Side-chain requirements of a nanobody modelled against Cas2

The target was Cas2, a bacterial CRISPR-associated endoribonuclease. The site considered here was a largely helical surface, with smaller contributions from strand and loop residues, on which small, hydrophobic and charged side chains were mixed.

Target sequence: MSMTVVVTRNVSARVRGFLASAMLEVAPGVYTAPRISPAVRERVWAVLSDWFPNEDEASIVMVYQQRDLAGGQAVLTLGSPPIDFVEVDGLVLARRNPSCTER

Starting nanobody (VHH) sequence: QVQLQESGGGLVQPGGSLRLSCAASGFPSEPFALYWVRQAPEKGLEWVSTIVSRTGKTYYKDSVKGRFTVSRDNAKNTLYLQMNSLKPEDAAQYYCAANYIDDWGLNQYRGQGTQVTVSS

In silico complex, binder last:
């Protein structure tokens, strides 16, 4: 069974309260759901995306299993620098966007 | 049919206290989380507090921490909000809400609200 993980930084109490209402907070800003349906996961992401423009200097990352993507996982982001994922010999590696510096 | 019925609103002086109640019925099983939102005139909905059913863990808007306490009575399917040290900015229509998760999605329910007025 696949796990979904959401990691937040600098999000408002509203976002934290919403995530806690649908996922278990296992560490400050880290939310997990060991068995969440695609429908529930998509609804959670839609709400976060809708609210995110009202956040200040925040970031949100969601990671879940997706067999159809390189490395077998999907990575969704809000507010973070762009991160490209590439597959090399079955490994999924993160690459910083060339336009980002110092991060 | 899912129903959330709030009560306990009223008029209180600054510094006073109120206890809001919310009777929940019609859910097939326990909701994942129960929470309070509020709306003042000409403002959007504002989240206040959440309690997670499985763990009992509570979350609060920063401006109400230490003054408000959310709790529930599992035997009566009732959500509470104890509001102490009330301020004029706390005046609003308070709504009880629930998140119920099933295979079809995240289902959100909200009651009709109860009015809290804080006046000098």

Every structure and binding outcome described here was predicted by computation, and none was measured. Residues were numbered sequentially along each chain, without an antibody numbering scheme. Each mutant was made from, and compared with, the working design, meaning the best sequence up to that point. The starting nanobody could not be placed reliably on Cas2.

1. N99Y, in CDR3, was favored by the calculation. Where the Asn99 design had lacked a defined binding mode, Tyr99 now lay against Phe18 and Trp51 of the target. An aromatic ring probably covered these nonpolar side chains better than a short, polar amide could. The mutant became the working design.

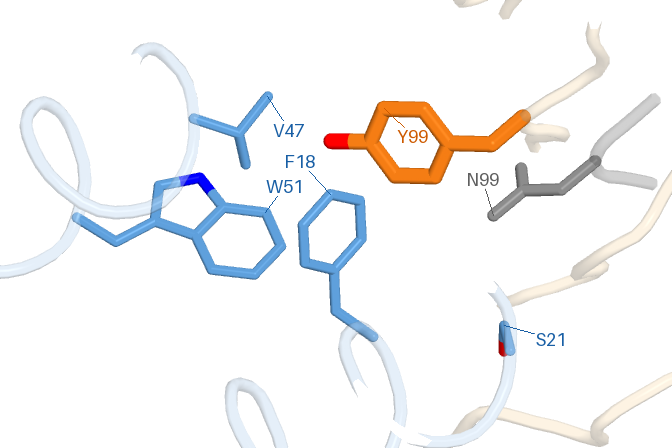
The N99Y edit, with the old side chain in gray, the new one in orange, and target residues Phe18, Ser21, Val47 and Trp51 in blue. The close-ups each come from a single predicted structure, whose polar contacts are dashed; the text goes by what most predictions agree on, which may be fewer bonds.

2. The CDR2 edit V52I was strongly disfavored. Val52 had rested on target Ala20 and Ser21, whereas the isoleucine mutant could not be positioned with confidence. Such small residues let a binder approach the helix closely, perhaps leaving no room for even one more carbon. Valine was retained.

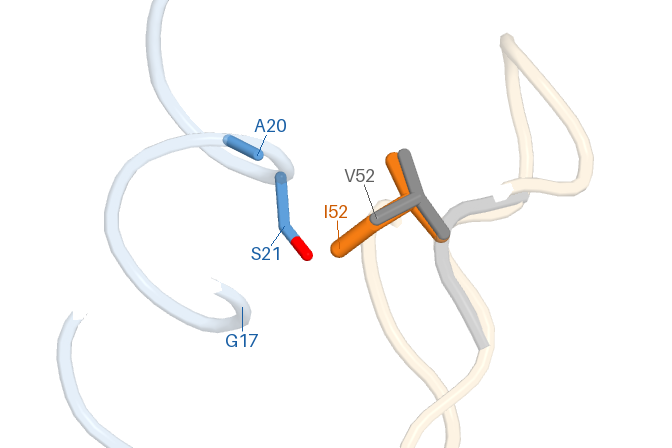
V52I laid onto the earlier design's pose, beside target Gly17, Ala20 and Ser21.

3. F32L, in CDR1, was strongly favored and was carried forward. Phe32 had contacted target Ser21, and Leu32 kept that contact while adding Ala22. The smaller, branched side chain seemed to fit this part of the helix better than a flat, rigid ring.

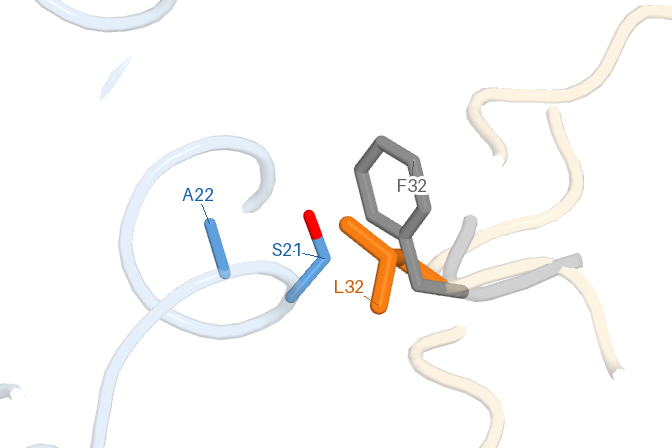
F32L beside target Ser21 and Ala22.

4. With Y59W in CDR2, the mutant was disfavored by a wide margin. Tyr59 had lain across target Arg16 and Gly17, and Trp59 reached Ala13 as well. The contacts alone did not explain the loss, although the bulkier indole may have fitted awkwardly so near the helix backbone. Tyr59 stayed.

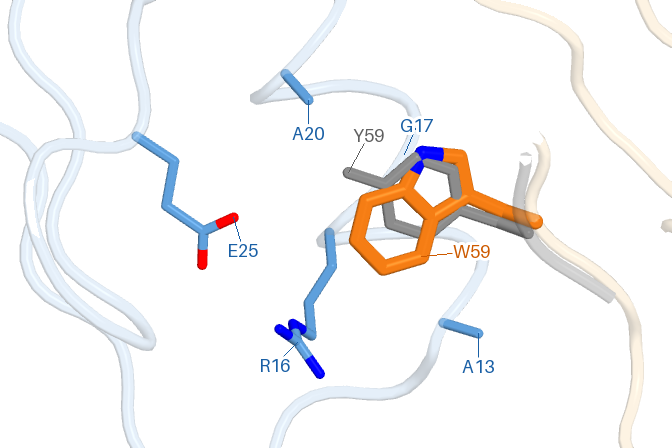
Y59W with target Ala13, Arg16, Gly17, Ala20 and Glu25.

5. V52Y placed a ring in CDR2 and was heavily disfavored. The fit of Val52 against target Ala20 and Ser21 gave way to an uncertain placement of the whole nanobody. Together with V52I, this suggested a tight space that tolerated enlargement poorly, and valine was kept.

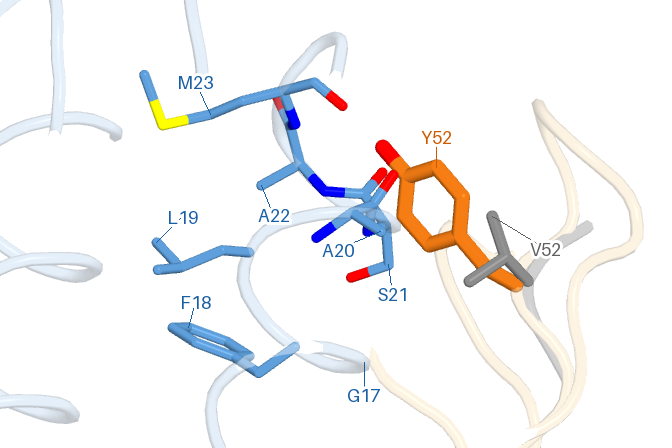
V52Y superimposed on the earlier design's pose, with target residues Gly17 to Met23.

6. For Y99L, in CDR3, the calculation strongly disfavored the mutant, and tyrosine remained. Tyr99 had engaged target Phe18 and Trp51, but no dependable complex emerged with leucine. Hydrophobic character alone was apparently insufficient, and the reach or flat face of the ring probably mattered.

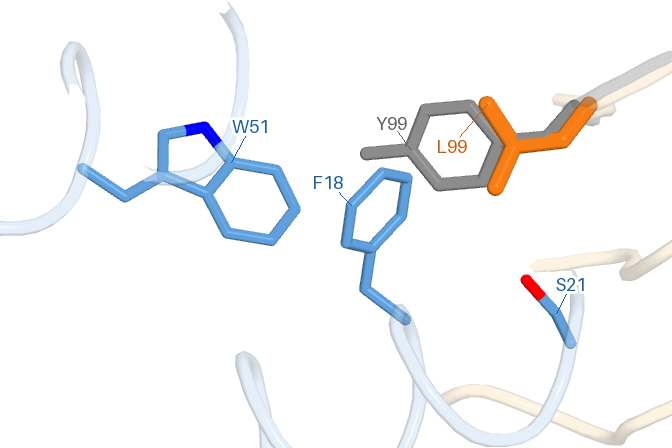
Y99L near target Phe18, Ser21 and Trp51.

7. The CDR2 edit Y59Q was strongly disfavored and was set aside. Without the tyrosine that had covered target Arg16 and Gly17, the binding mode became uncertain. Glycine leaves the helix backbone exposed, and a flexible, polar glutamine was presumably a poorer cover for it than a ring.

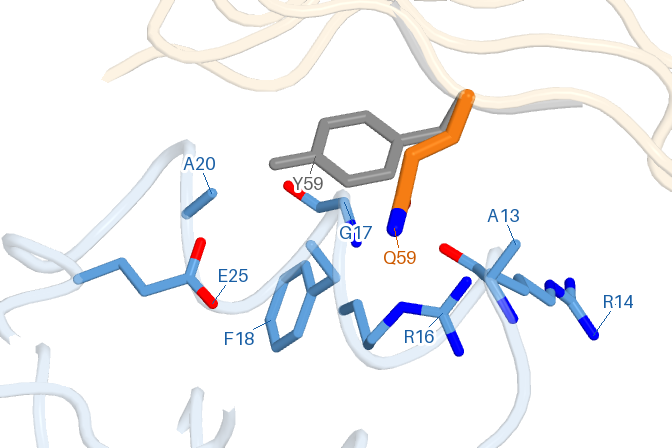
Y59Q laid onto the earlier design's pose, among target residues including Ala13, Arg16 and Gly17.

8. W104D and G105E, made together in CDR3, were favored. Trp104 had made no consistent contact with Cas2, whereas Asp104 formed a hydrogen bond to Ser37 in a target loop. Glu105, like the glycine before it, only grazed target Val40. The new bond offered a plausible explanation, but neither edit was tested alone. Both entered the working design.

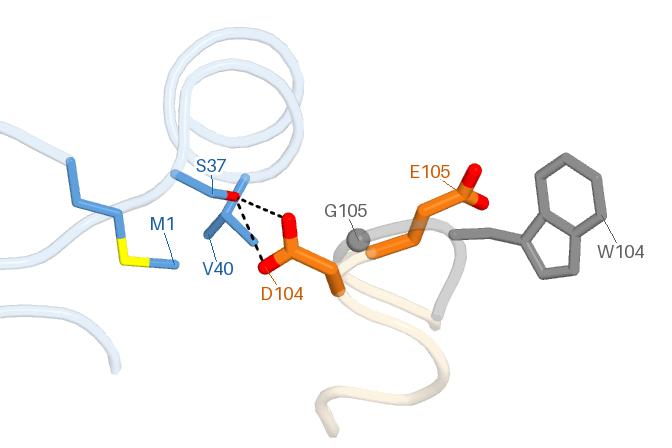
W104D and G105E, with the old binder laid onto the new pose, near target Met1, Ser37 and Val40.

9. Y59R introduced a positive charge into CDR2 and was sharply disfavored. Tyr59 had packed against target Arg16 and Gly17, while the arginine mutant had no trustworthy placement. Repulsion from Arg16 may have contributed, but the results with uncharged glutamine and tryptophan pointed more generally to the shape of tyrosine, which was retained.

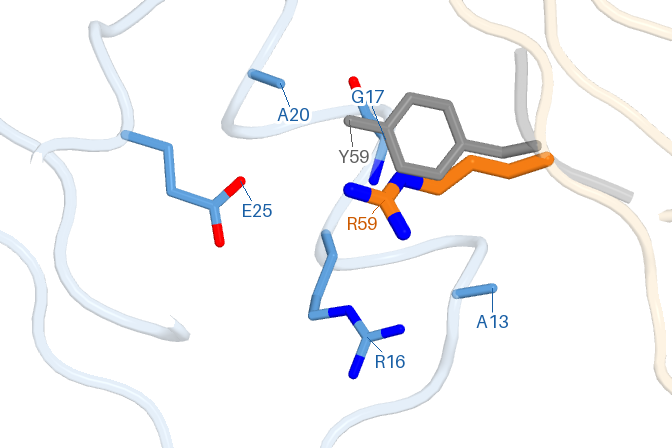
Y59R with target Ala13, Arg16, Gly17, Ala20 and Glu25.

10. L106I, in CDR3, was strongly disfavored and was not adopted. Leu106 had contacted target Phe18 and Arg43; Ile106 kept Arg43 but exchanged Phe18 for Val40. Branching closer to the backbone may have drawn the side chain away from the aromatic ring. A new salt bridge between nanobody Lys57 and target Glu25 did not compensate.

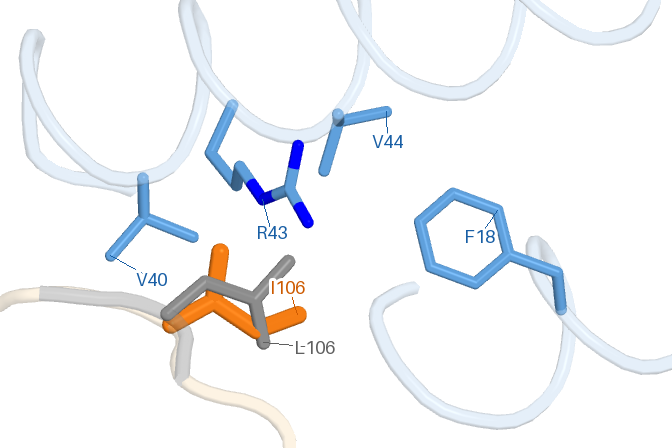
L106I among target Phe18, Val40, Arg43 and Val44.

11. The mutant combining Y59V in CDR2 with D104F in CDR3 was heavily disfavored and was dropped. Tyr59 had covered target Arg16 and Gly17, and Asp104 had bonded to target Ser37, but the new complex was poorly defined. The other results at position 59 made loss of tyrosine a likely cause, without excluding a cost from Phe104.

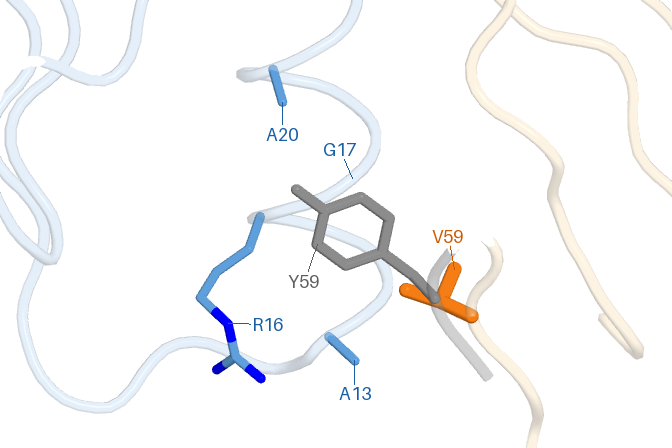
Y59V beside target Ala13, Arg16, Gly17 and Ala20.

12. R54G in CDR2 and I101F in CDR3 were together disfavored by a large margin. Arg54 had hydrogen-bonded to the target backbone at Ala20 and Met23, and Ile101 had rested on target Val40. The mutant could not be placed reliably. Lost hydrogen bonding, a more flexible loop or crowding by the ring could each have been responsible, and neither edit was kept.

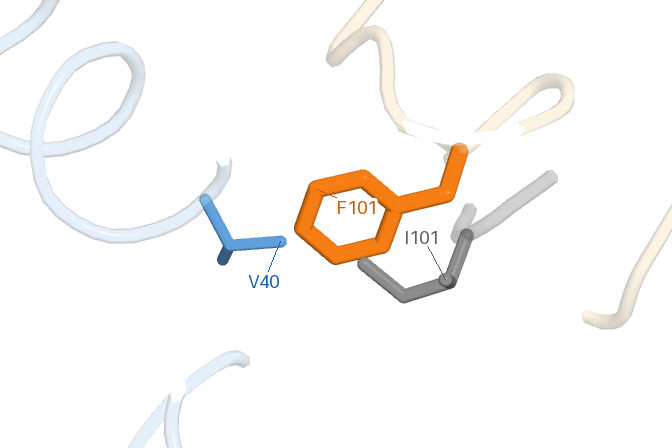
I101F next to target Val40.

13. When I101V and L106R were paired in CDR3, the calculation strongly disfavored the result. Ile101 had met target Val40, and Leu106 target Phe18 and Arg43, but no clear binding mode survived. Shortening one hydrophobic side chain or bringing a positive charge near Arg43 might have caused this. The working design stood.

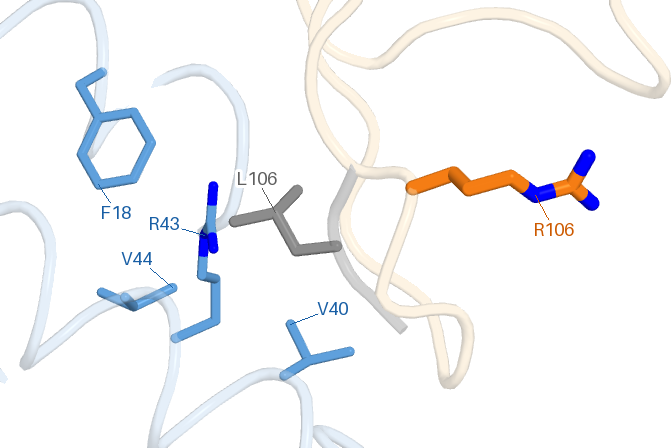
L106R superimposed on the earlier design's pose, with target Phe18, Val40, Arg43 and Val44.

14. D104R reversed a charge in CDR3 and was neither favored nor disfavored. Asp104 had hydrogen-bonded to target Ser37, and Arg104 maintained the link through a backbone hydrogen bond. A negative charge therefore appeared unnecessary here, although the working design kept aspartate.

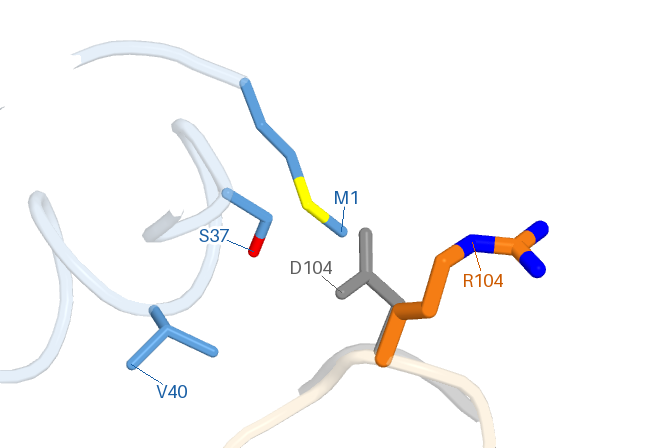
D104R near target Met1, Ser37 and Val40.

15. The CDR3 edits L106Y and Q108Y were strongly disfavored as a pair and were discarded. Leu106 had sat against target Phe18 and Arg43, with Gln108 only brushing Arg43, and the mutant's position on Cas2 was uncertain. Disruption of a close fit at position 106 would agree with L106I, though the two edits could not be separated.

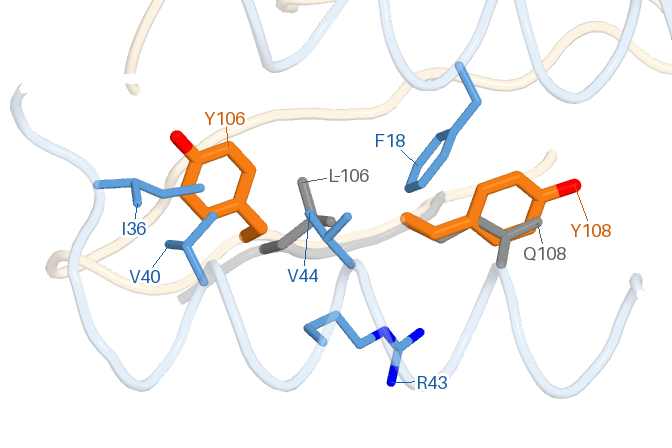
L106Y and Q108Y laid onto the earlier design's pose, with target Phe18, Ile36, Val40, Arg43 and Val44.

16. L32G in CDR1, combined with Y99N in CDR3, was heavily disfavored. Leu32 had packed against target Ser21 and Ala22, whereas Gly32 scarcely reached Ser21. Tyr99, whose steady partner by this stage was target Phe18 alone, gave way to an asparagine that merely skimmed Phe18 and Ser21. The lost packing apparently outweighed new contacts of nanobody Tyr59 with target Ala13 and nanobody Ile101 with target Ala22. Neither edit was carried forward.

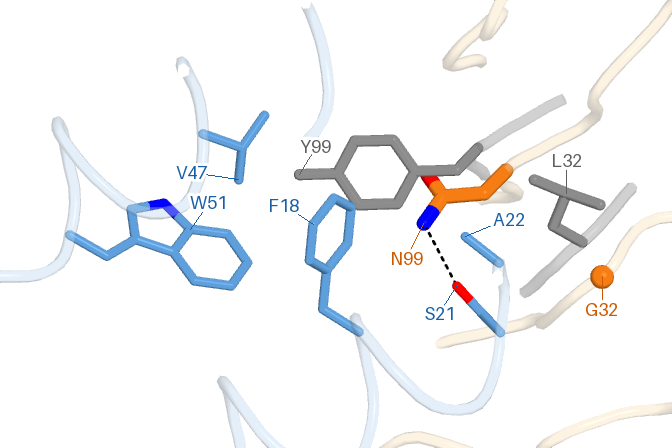
Y99N and L32G with target Phe18, Ser21, Ala22, Val47 and Trp51.

17. E105L with Q108E, both in CDR3, left the prediction essentially unchanged. Glu105 had been in marginal contact with target Val40, and Leu105 touched Ala39 and Val40 just as lightly. Nanobody residue 108 stayed at the fringe of target Arg43. Both positions seemed too peripheral for these changes to matter much, and the working design was kept.

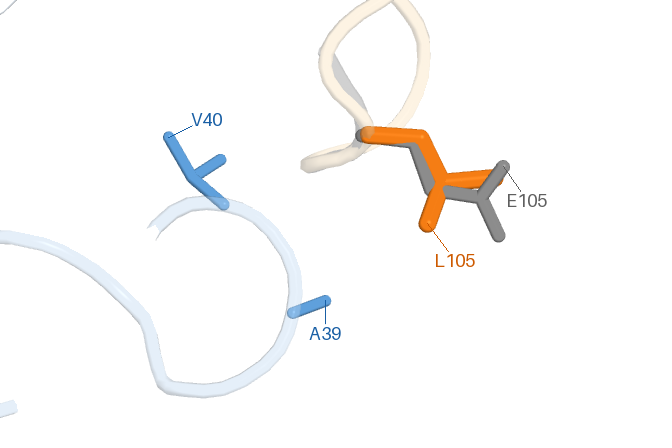
E105L beside target Ala39 and Val40.

18. For D104L, in CDR3, the calculation showed no clear preference. Leu104 preserved the link to target Ser37 through a backbone hydrogen bond and added packing against target Met1, while nanobody Leu106 gained contact with target Val40. These additions brought no evident predicted benefit, so Asp104 remained.

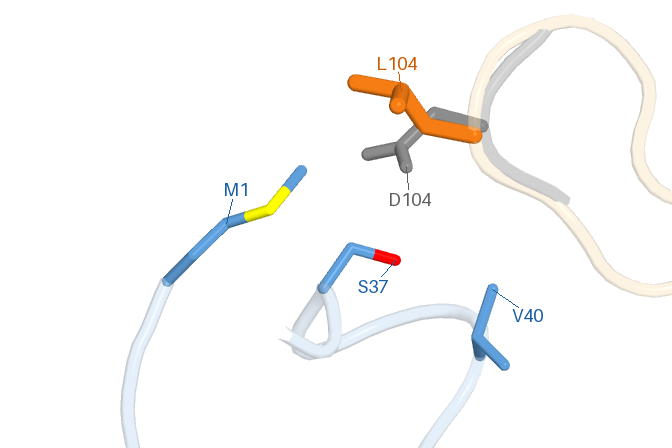
D104L near target Met1, Ser37 and Val40.

The best design overall was mutant 8, which carried F32L, N99Y, W104D and G105E. It was strongly favored over the starting nanobody, and its interface was predicted with confidence.

Final sequence: QVQLQESGGGLVQPGGSLRLSCAASGFPSEPLALYWVRQAPEKGLEWVSTIVSRTGKTYYKDSVKGRFTVSRDNAKNTLYLQMNSLKPEDAAQYYCAAYYIDDDELNQYRGQGTQVTVSS

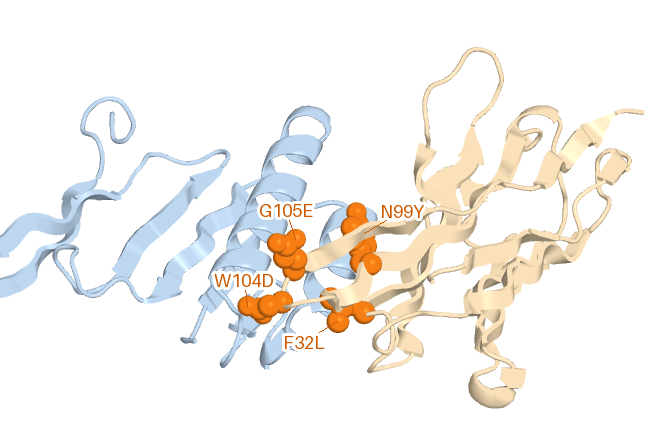
The whole final complex, with Cas2 in pale blue, the nanobody in pale orange and the side chains that differ from the start as orange spheres.

Taken together, the predictions favored side chains closely matched in shape to the helical surface of Cas2. Target Phe18 was best served by an aromatic Tyr99 and by Leu106, which also met target Arg43. The small target residues Ala20, Ser21 and Ala22 suited the modest aliphatic side chains of Val52 and Leu32. Over target Arg16 and Gly17, Tyr59 was preferred to every replacement tried.

The modelled interface also included nanobody Arg54 bonded to the target backbone, Ile101 on target Val40, and framework Trp47 on target Ala13 and Arg14. Their individual requirements remained open, since Arg54 and Ile101 were changed only in double mutants and Trp47 was never varied. Nanobody position 104 accepted aspartate, arginine or leucine, each keeping a hydrogen bond to target Ser37, and positions 105 and 108 tolerated a paired change.

The predictions argued against enlarging nanobody residue 52, placing phenylalanine at 32, removing the tyrosine at 59 or 99, or altering the branching of Leu106. They favored preserving the fit at these positions over simply adding contacts.